The binder, an antibody Fv, covered a glycine-rich loop and the adjoining helices and strands of a molybdate transport system regulatory protein from Alphaproteobacteria. All structures and binding effects here were computed, not measured, and could be mistaken.

Target sequence: MIGPGKAELLERIDRCGSIAAAGREMRMSYKRAWQLIGTLNSMFRDPVVDSTRGGPGGGGAALTETGKKVLELYRAFEADAAQAGAARLDTMRAMLVDIPEGK

Starting design: VH: EVQLVESGGGVVQPGGSLRLSCVASGFTLSRYGINWVRQAPGKGLEWVAFVSHVRGKKYYAESVRGRFTISRDDSKNTVFLQMDSLRPEDTAIYYCAKLYSIISGRSSEDTIPHWGQGTLVTVSS VL: QSALTQPASVSGSPGQSITISCTGTTSDLNDDSFVSWYQQHPGKAPKAIIFDDDKRASGISNRFSGSKFGNTASLTISGLQAEDEADYYCAAYGSSDTYLFGGGTKVTVL

Modelled complex:
Amino acid sequence: MIGPGKAELLERIDRCGSIAAAGREMRMSYKRAWQLIGTLNSMFRDPVVDSTRGGPGGGGAALTETGKKVLELYRAFEADAAQAGAARLDTMRAMLVDIPEGK
Amino acid sequence: EVQLVESGGGVVQPGGSLRLSCVASGFTLSRYGINWVRQAPGKGLEWVAFVSHVRGKKYYAESVRGRFTISRDDSKNTVFLQMDSLRPEDTAIYYCAKLYSIISGRSSEDTIPHWGQGTLVTVSS
Amino acid sequence: QSALTQPASVSGSPGQSITISCTGTTSDLNDDSFVSWYQQHPGKAPKAIIFDDDKRASGISNRFSGSKFGNTASLTISGLQAEDEADYYCAAYGSSDTYLFGGGTKVTVL
Repeated sequence: MIGPGKAELLERIDRCGSIAAAGREMRMSYKRAWQLIGTLNSMFRDPVVDSTRGGPGGGGAALTETGKKVLELYRAFEADAAQAGAARLDTMRAMLVDIPEGK
Repeated sequence: EVQLVESGGGVVQPGGSLRLSCVASGFTLSRYGINWVRQAPGKGLEWVAFVSHVRGKKYYAESVRGRFTISRDDSKNTVFLQMDSLRPEDTAIYYCAKLYSIISGRSSEDTIPHWGQGTLVTVSS
Repeated sequence: QSALTQPASVSGSPGQSITISCTGTTSDLNDDSFVSWYQQHPGKAPKAIIFDDDKRASGISNRFSGSKFGNTASLTISGLQAEDEADYYCAAYGSSDTYLFGGGTKVTVL
């Protein structure tokens, strides 16, 4: 299952067009970003990122159609979970101790 | 069969301009970034410029920044190098190259690096 | 002019192993960089032999191996053969806005 970190990486790749730029925005090393993309591409029947090496800025990267769908589904799941849990989270917030500003 | 073929080289005076072309065949250029790399006579390889397949992002060596412009036309499967304000030190064989392999899920031909055969640019009076 | 330092020449006899070094500054070649190696015979275009530090390009003999430690990458050619006589270039790339070549090493087979 992908998590918020991998979903954020996909989002930033989609916006930036490169793994290197996406990694910098997340304060993640270039090689760690590549490792996460390799994991993501192995998790699904089709790759989620098309990428190149051998160019500046990490070459170039784009989400595949599968990658776009995976990201769409994950963000929809997050929204659904947040909505379904809202009343329970509100109840829990009411149970928290008050913390005065400036403590 | 994957091929990259450069053209547009020639002899030009200092301060002149040339436009190089790199035509790809046997694969669709729109999914790949392309480098220009040059080699002065008897010298080593020097990276010149790169254009990404993603939104056409462009990168230049400091020695050519402001004088050279890389571009791509994916409908013609072609990358260009516009060279302006040419200097004698720009004299070289210019190669275009697909210099990398791509992570899994692509055909093996997509991961094979290729260099063109090069085109000679001579800048002399 | 090159950001990466290679020896100008290396020689060996047939059957021997030779190693070509490629060293950069921390900003030019580090653990977060990828290194490729290219072979160029006289009058020919360069050909990729190693990419991503230690991976052989398609069709390249397992006599060629690459490694990287710290700020230095190495290309090793084992079982040296006459056709290995060529110029060899390292290149470093990664998150930076540049692509860097070494100065080249002429390999001579004695």

Numbering runs sequentially along each chain. Binder residues carry VH or VL, and unprefixed residues belong to the target.

VH V54L, in CDR-H2, was a probable impairment to binding. The valine had packed against G17, G60 and A61, and the variant had no reliable pose. Glycine and alanine let a partner come close to the backbone, so leucine may have been too long.

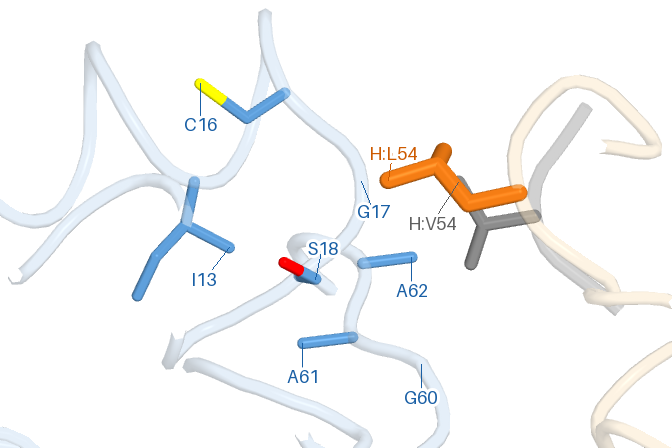
VH V54L laid onto the earlier pose near G17, G60 and A61, with the old side chain gray, the new one orange and target residues blue. These views use one predicted model apiece and draw its polar contacts as dashes; only those that persist from model to model count as bonds in the text.

VL S95M, in CDR-L3, likely disfavored complex formation. The serine had packed on Y30 and hydrogen-bonded to R24 through its own backbone. Methionine could in principle keep that bond, so bulk was the more plausible problem, though the modelled pose was too uncertain to tell.

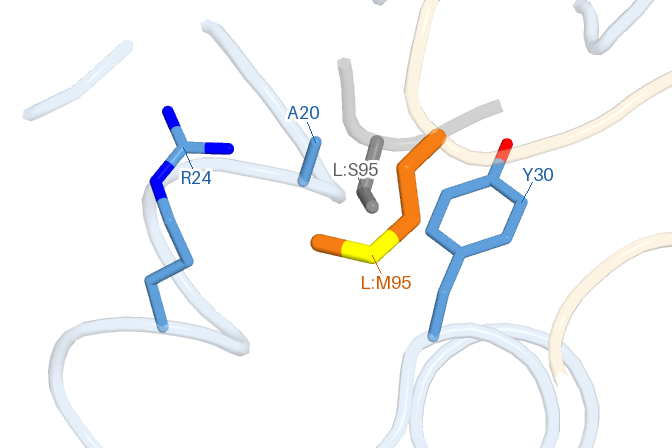
VL S95M with A20, R24 and Y30.

The binder with VL D52Y was predicted to underperform the working design. This CDR-L2 aspartate had lain against R53 and formed a salt bridge with it. No dependable pose emerged with tyrosine, which is larger and cannot balance an arginine's charge.

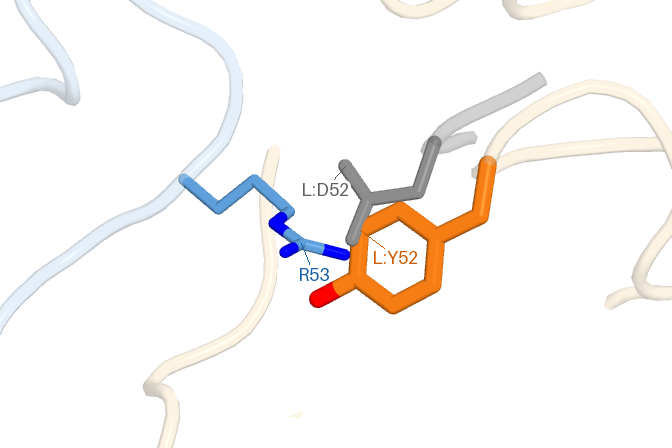
VL D52Y with R53.

For VH I102H, VL D32F and VL Y99T together, the binding outlook was likely negative. VH I102 had only grazed S51, but VL D32 had packed on S29 and Y30 and bonded to the backbone of Y30 and K31, while VL Y99 had covered G54, G55 and P56. The variant could not be placed with confidence, and no single edit could be blamed.

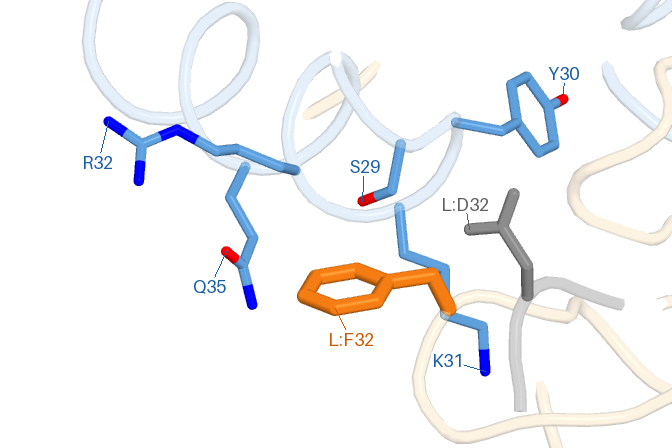
VL D32F laid onto the earlier pose near S29, Y30 and K31.

VH Y100R, in CDR-H3, was a probable wash. Tyrosine packing on T52, R53 and G54 gave way to a backbone-to-backbone hydrogen bond with R53, at the price of bringing two positive charges together. VH I102 gained packing on W34, while VH N35 lost its bond to the G54 backbone. These changes may have cancelled, and the tyrosine stayed.

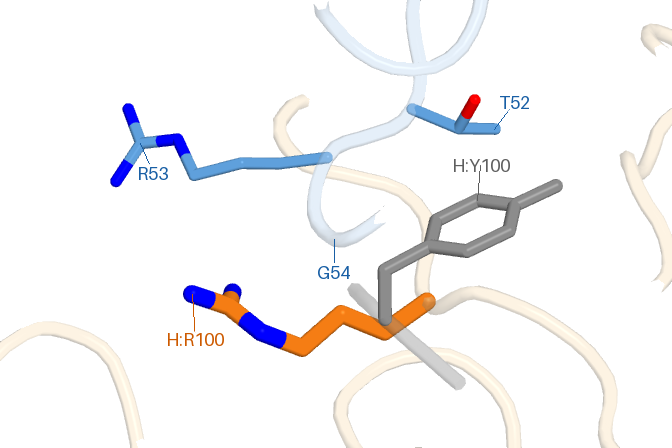
VH Y100R with T52, R53 and G54.

VL D53P, in CDR-L2, likely left complex formation unaffected and was not kept. The salt bridge to K31 disappeared, proline made no lasting contact, and VL D32 lost its hold on Y30 and K31. Across the interface, VH I103 reached N41 and VH S104 hydrogen-bonded to W34, perhaps in compensation.

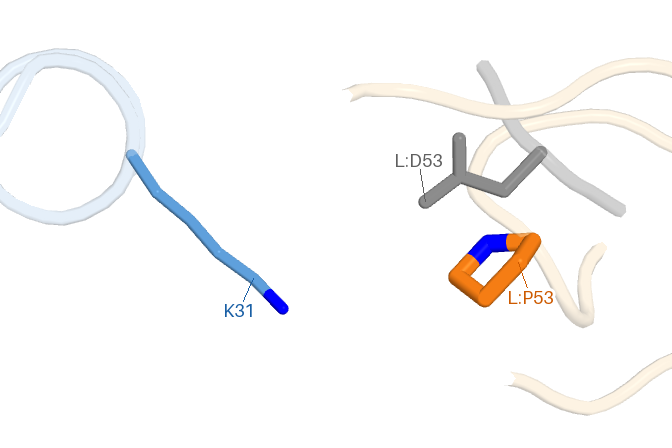
VL D53P with K31.

The binder with VL S33L, in CDR-L1, was predicted to outbind the working design and replaced it. The serine's backbone had hydrogen-bonded to K31, which leucine only brushed, so local contacts did not explain the gain. VH L99 newly packed on T52, R53 and G55, suggesting that the Fv had settled differently on the loop.

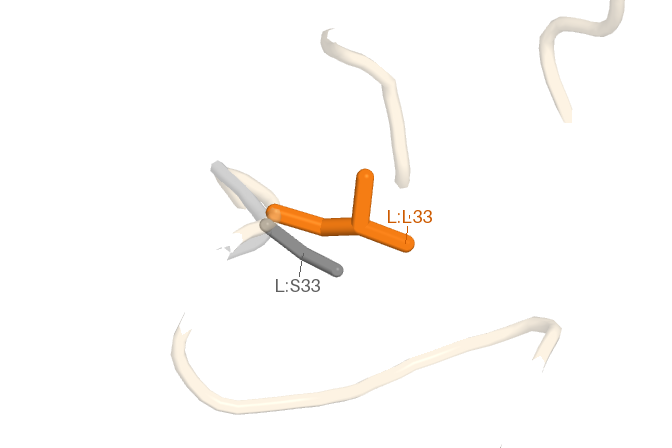
VL S33L, with no target residue near enough to be drawn.

For VL Y93F, in CDR-L3, the binding outlook was likely negative. The tyrosine had packed on R53 and G54, and the variant's pose was unreliable. Only a hydroxyl was removed, so that group may have helped seat the ring among the neighbors it then had.

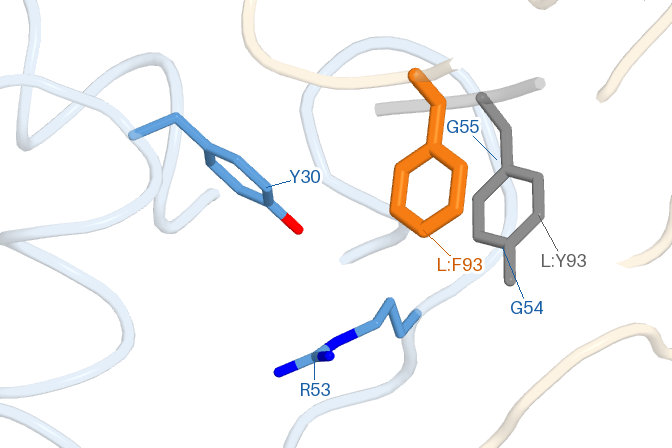
VL Y93F with Y30, R53, G54 and G55.

VH L99V, in CDR-H3, was a probable improvement and was carried forward. Leucine had touched T52, R53, G54, G55 and G59, whereas valine packed only on T52 and G54. VL S95 recovered its backbone bond to R24, and VH Y59 lost contact with G57. The shorter side chain may have fitted the loop more comfortably despite touching less of it.

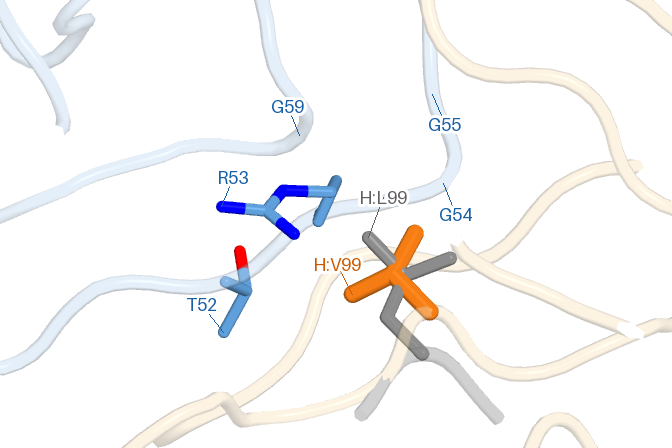
VH L99V with T52, R53, G54, G55 and G59.

VH S104A, also in CDR-H3, likely favored complex formation and joined the working design. Serine had made no persistent contact, but alanine packed on W34 and I37 and bonded to N41 through its backbone. VH I102 gained a backbone bond to S51, and VH R106 bonded to the backbone of N41 and F44. In exchange, VL G94 lost its bonds to G57 and G58, and VL S95 left Y30. A methyl group plausibly suited this hydrophobic helix face better than a hydroxyl, drawing CDR-H3 in.

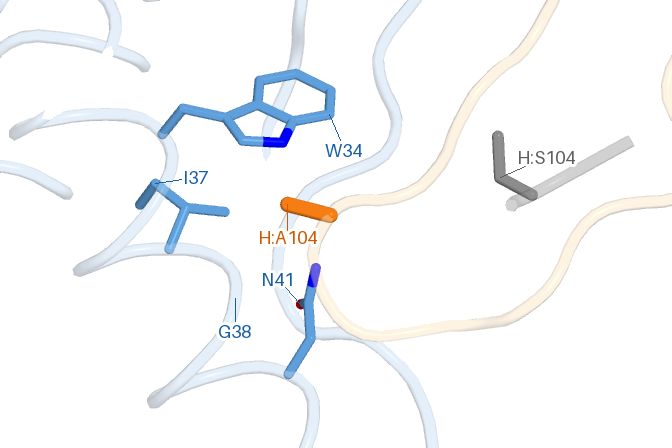
VH S104A with W34, I37 and N41, the old binder laid onto the new pose.

The binder with VL D31S, in CDR-L1, was predicted to match the working design, which stayed unchanged. Both residues hydrogen-bonded to K31 through their backbone, which probably explained why the charge mattered little.

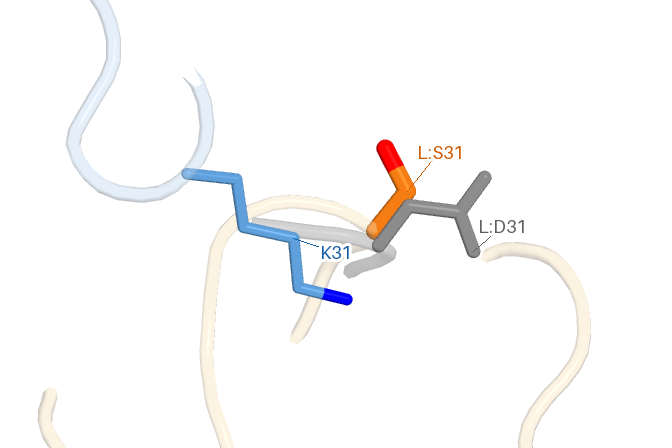
VL D31S with K31.

For VH G105S, VL F34M and VL Y99F together, the binding outlook was likely negative. VH G105 had skimmed G38, and serine found no stable partner. VL F34 had packed on Y30, K31 and R53, of which methionine kept only Y30, while VL F99 preserved the packing on G54 and P56. CDR-H3 also loosened: VH Y100 left G54, VH I102 lost its bond to S51, and VH A104 left W34. The cost could not be assigned to one edit.

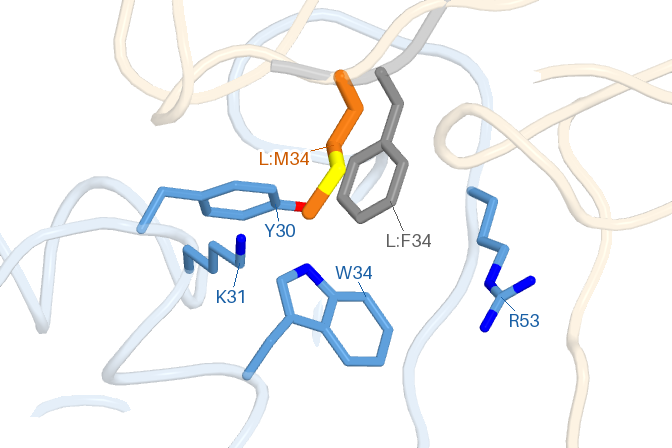
VL F34M with Y30, K31, W34 and R53.

VL D32G, in CDR-L1, was a probable wash and was not adopted. The aspartate's packing and hydrogen bonds around S29, Y30 and K31 dwindled to glancing contact. VL D31 and VL F34 both lost K31, VH Y100 lost G54, and only VL Y93 gained, reaching A20. The contacts did not explain why so much loss was tolerated.

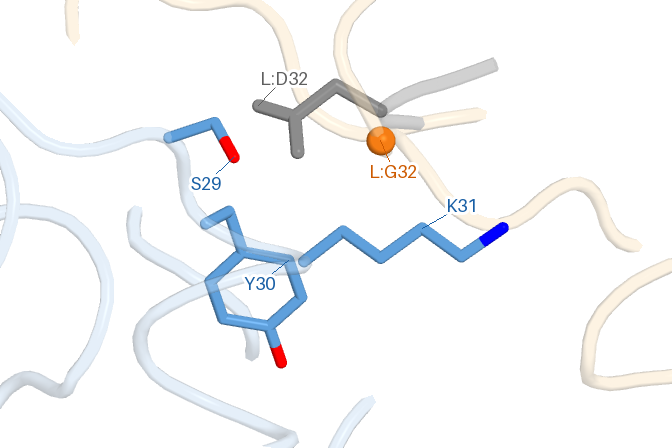
VL D32G with S29, Y30 and K31.

VH H53Q, VL F34P and VL Y93F together likely favored complex formation, and all were kept. In CDR-H2, glutamine retained histidine's packing on G60 and added a hydrogen bond to T52. Proline kept Y30 and R53 but released K31. The VL Y93 ring had lain on R53, G54 and G55, bonding to the G54 backbone, whereas phenylalanine packed on Y30, G57 and G58. VL L33 reached Y30, VL K68 no longer sat near the like-charged K31, and VH Y100 lost G54. Since VL Y93F had fared worse alone in an earlier design, its effect seemed to depend on context. Proline may have made room for the ring, but no edit could be credited separately.

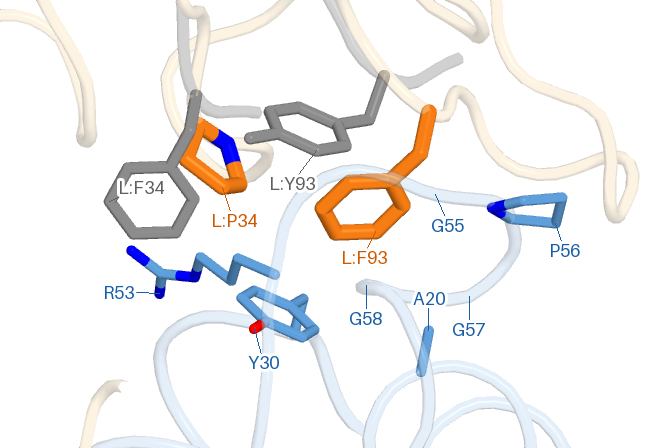
VL Y93F and VL F34P with Y30, R53, G57 and G58.

The binder with VL D97Y, in CDR-L3, was predicted to underperform the working design by a wide margin. A salt bridge with R24 became a hydrogen bond to it, plus packing on G57. A neutral ring was apparently a poor substitute for the charge pair.

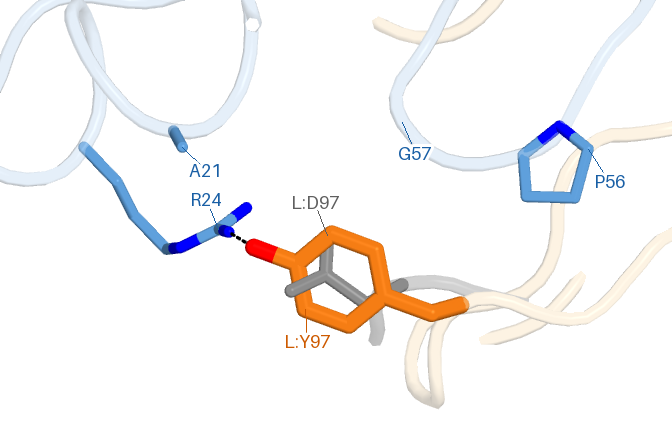
VL D97Y with R24, P56 and G57.

The best design therefore carried VH H53Q, L99V and S104A with VL S33L, F34P and Y93F. It had a confidently modelled interface and was predicted to bind far better than the start.

Final design: VH: EVQLVESGGGVVQPGGSLRLSCVASGFTLSRYGINWVRQAPGKGLEWVAFVSQVRGKKYYAESVRGRFTISRDDSKNTVFLQMDSLRPEDTAIYYCAKVYSIIAGRSSEDTIPHWGQGTLVTVSS VL: QSALTQPASVSGSPGQSITISCTGTTSDLNDDLPVSWYQQHPGKAPKAIIFDDDKRASGISNRFSGSKFGNTASLTISGLQAEDEADYYCAAFGSSDTYLFGGGTKVTVL

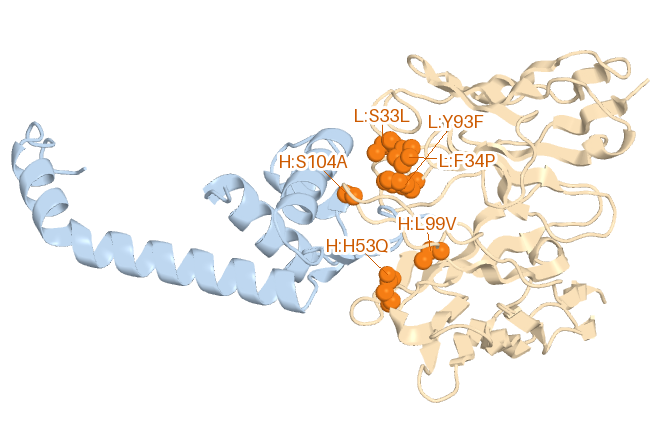
The final complex, target pale blue and binder pale orange, with side chains that differ from the start as orange spheres.

Overall, the predictions favored acidic partners for the target's arginines, VL D97 for R24 and VL D52 for R53, with tyrosine disfavored at both. They favored compact hydrophobic side chains at close approaches: VH V54 against G17, G60 and A61, VH V99 against T52 to G54, and VH A104 against W34 and I37. Aromatics at VH W47, VH F50, VH Y59 and VL Y99 covered P56 in the final model, with VH R31 pairing with D50, although none was tested alone. VL P34 and VL F93 beside Y30, and VH Q53 at T52, were supported only as a set. Acidic side chains around K31 appeared individually dispensable. The edits to avoid were those that removed the acids facing R24 and R53 or lengthened the side chains at VH V54 and VL S95.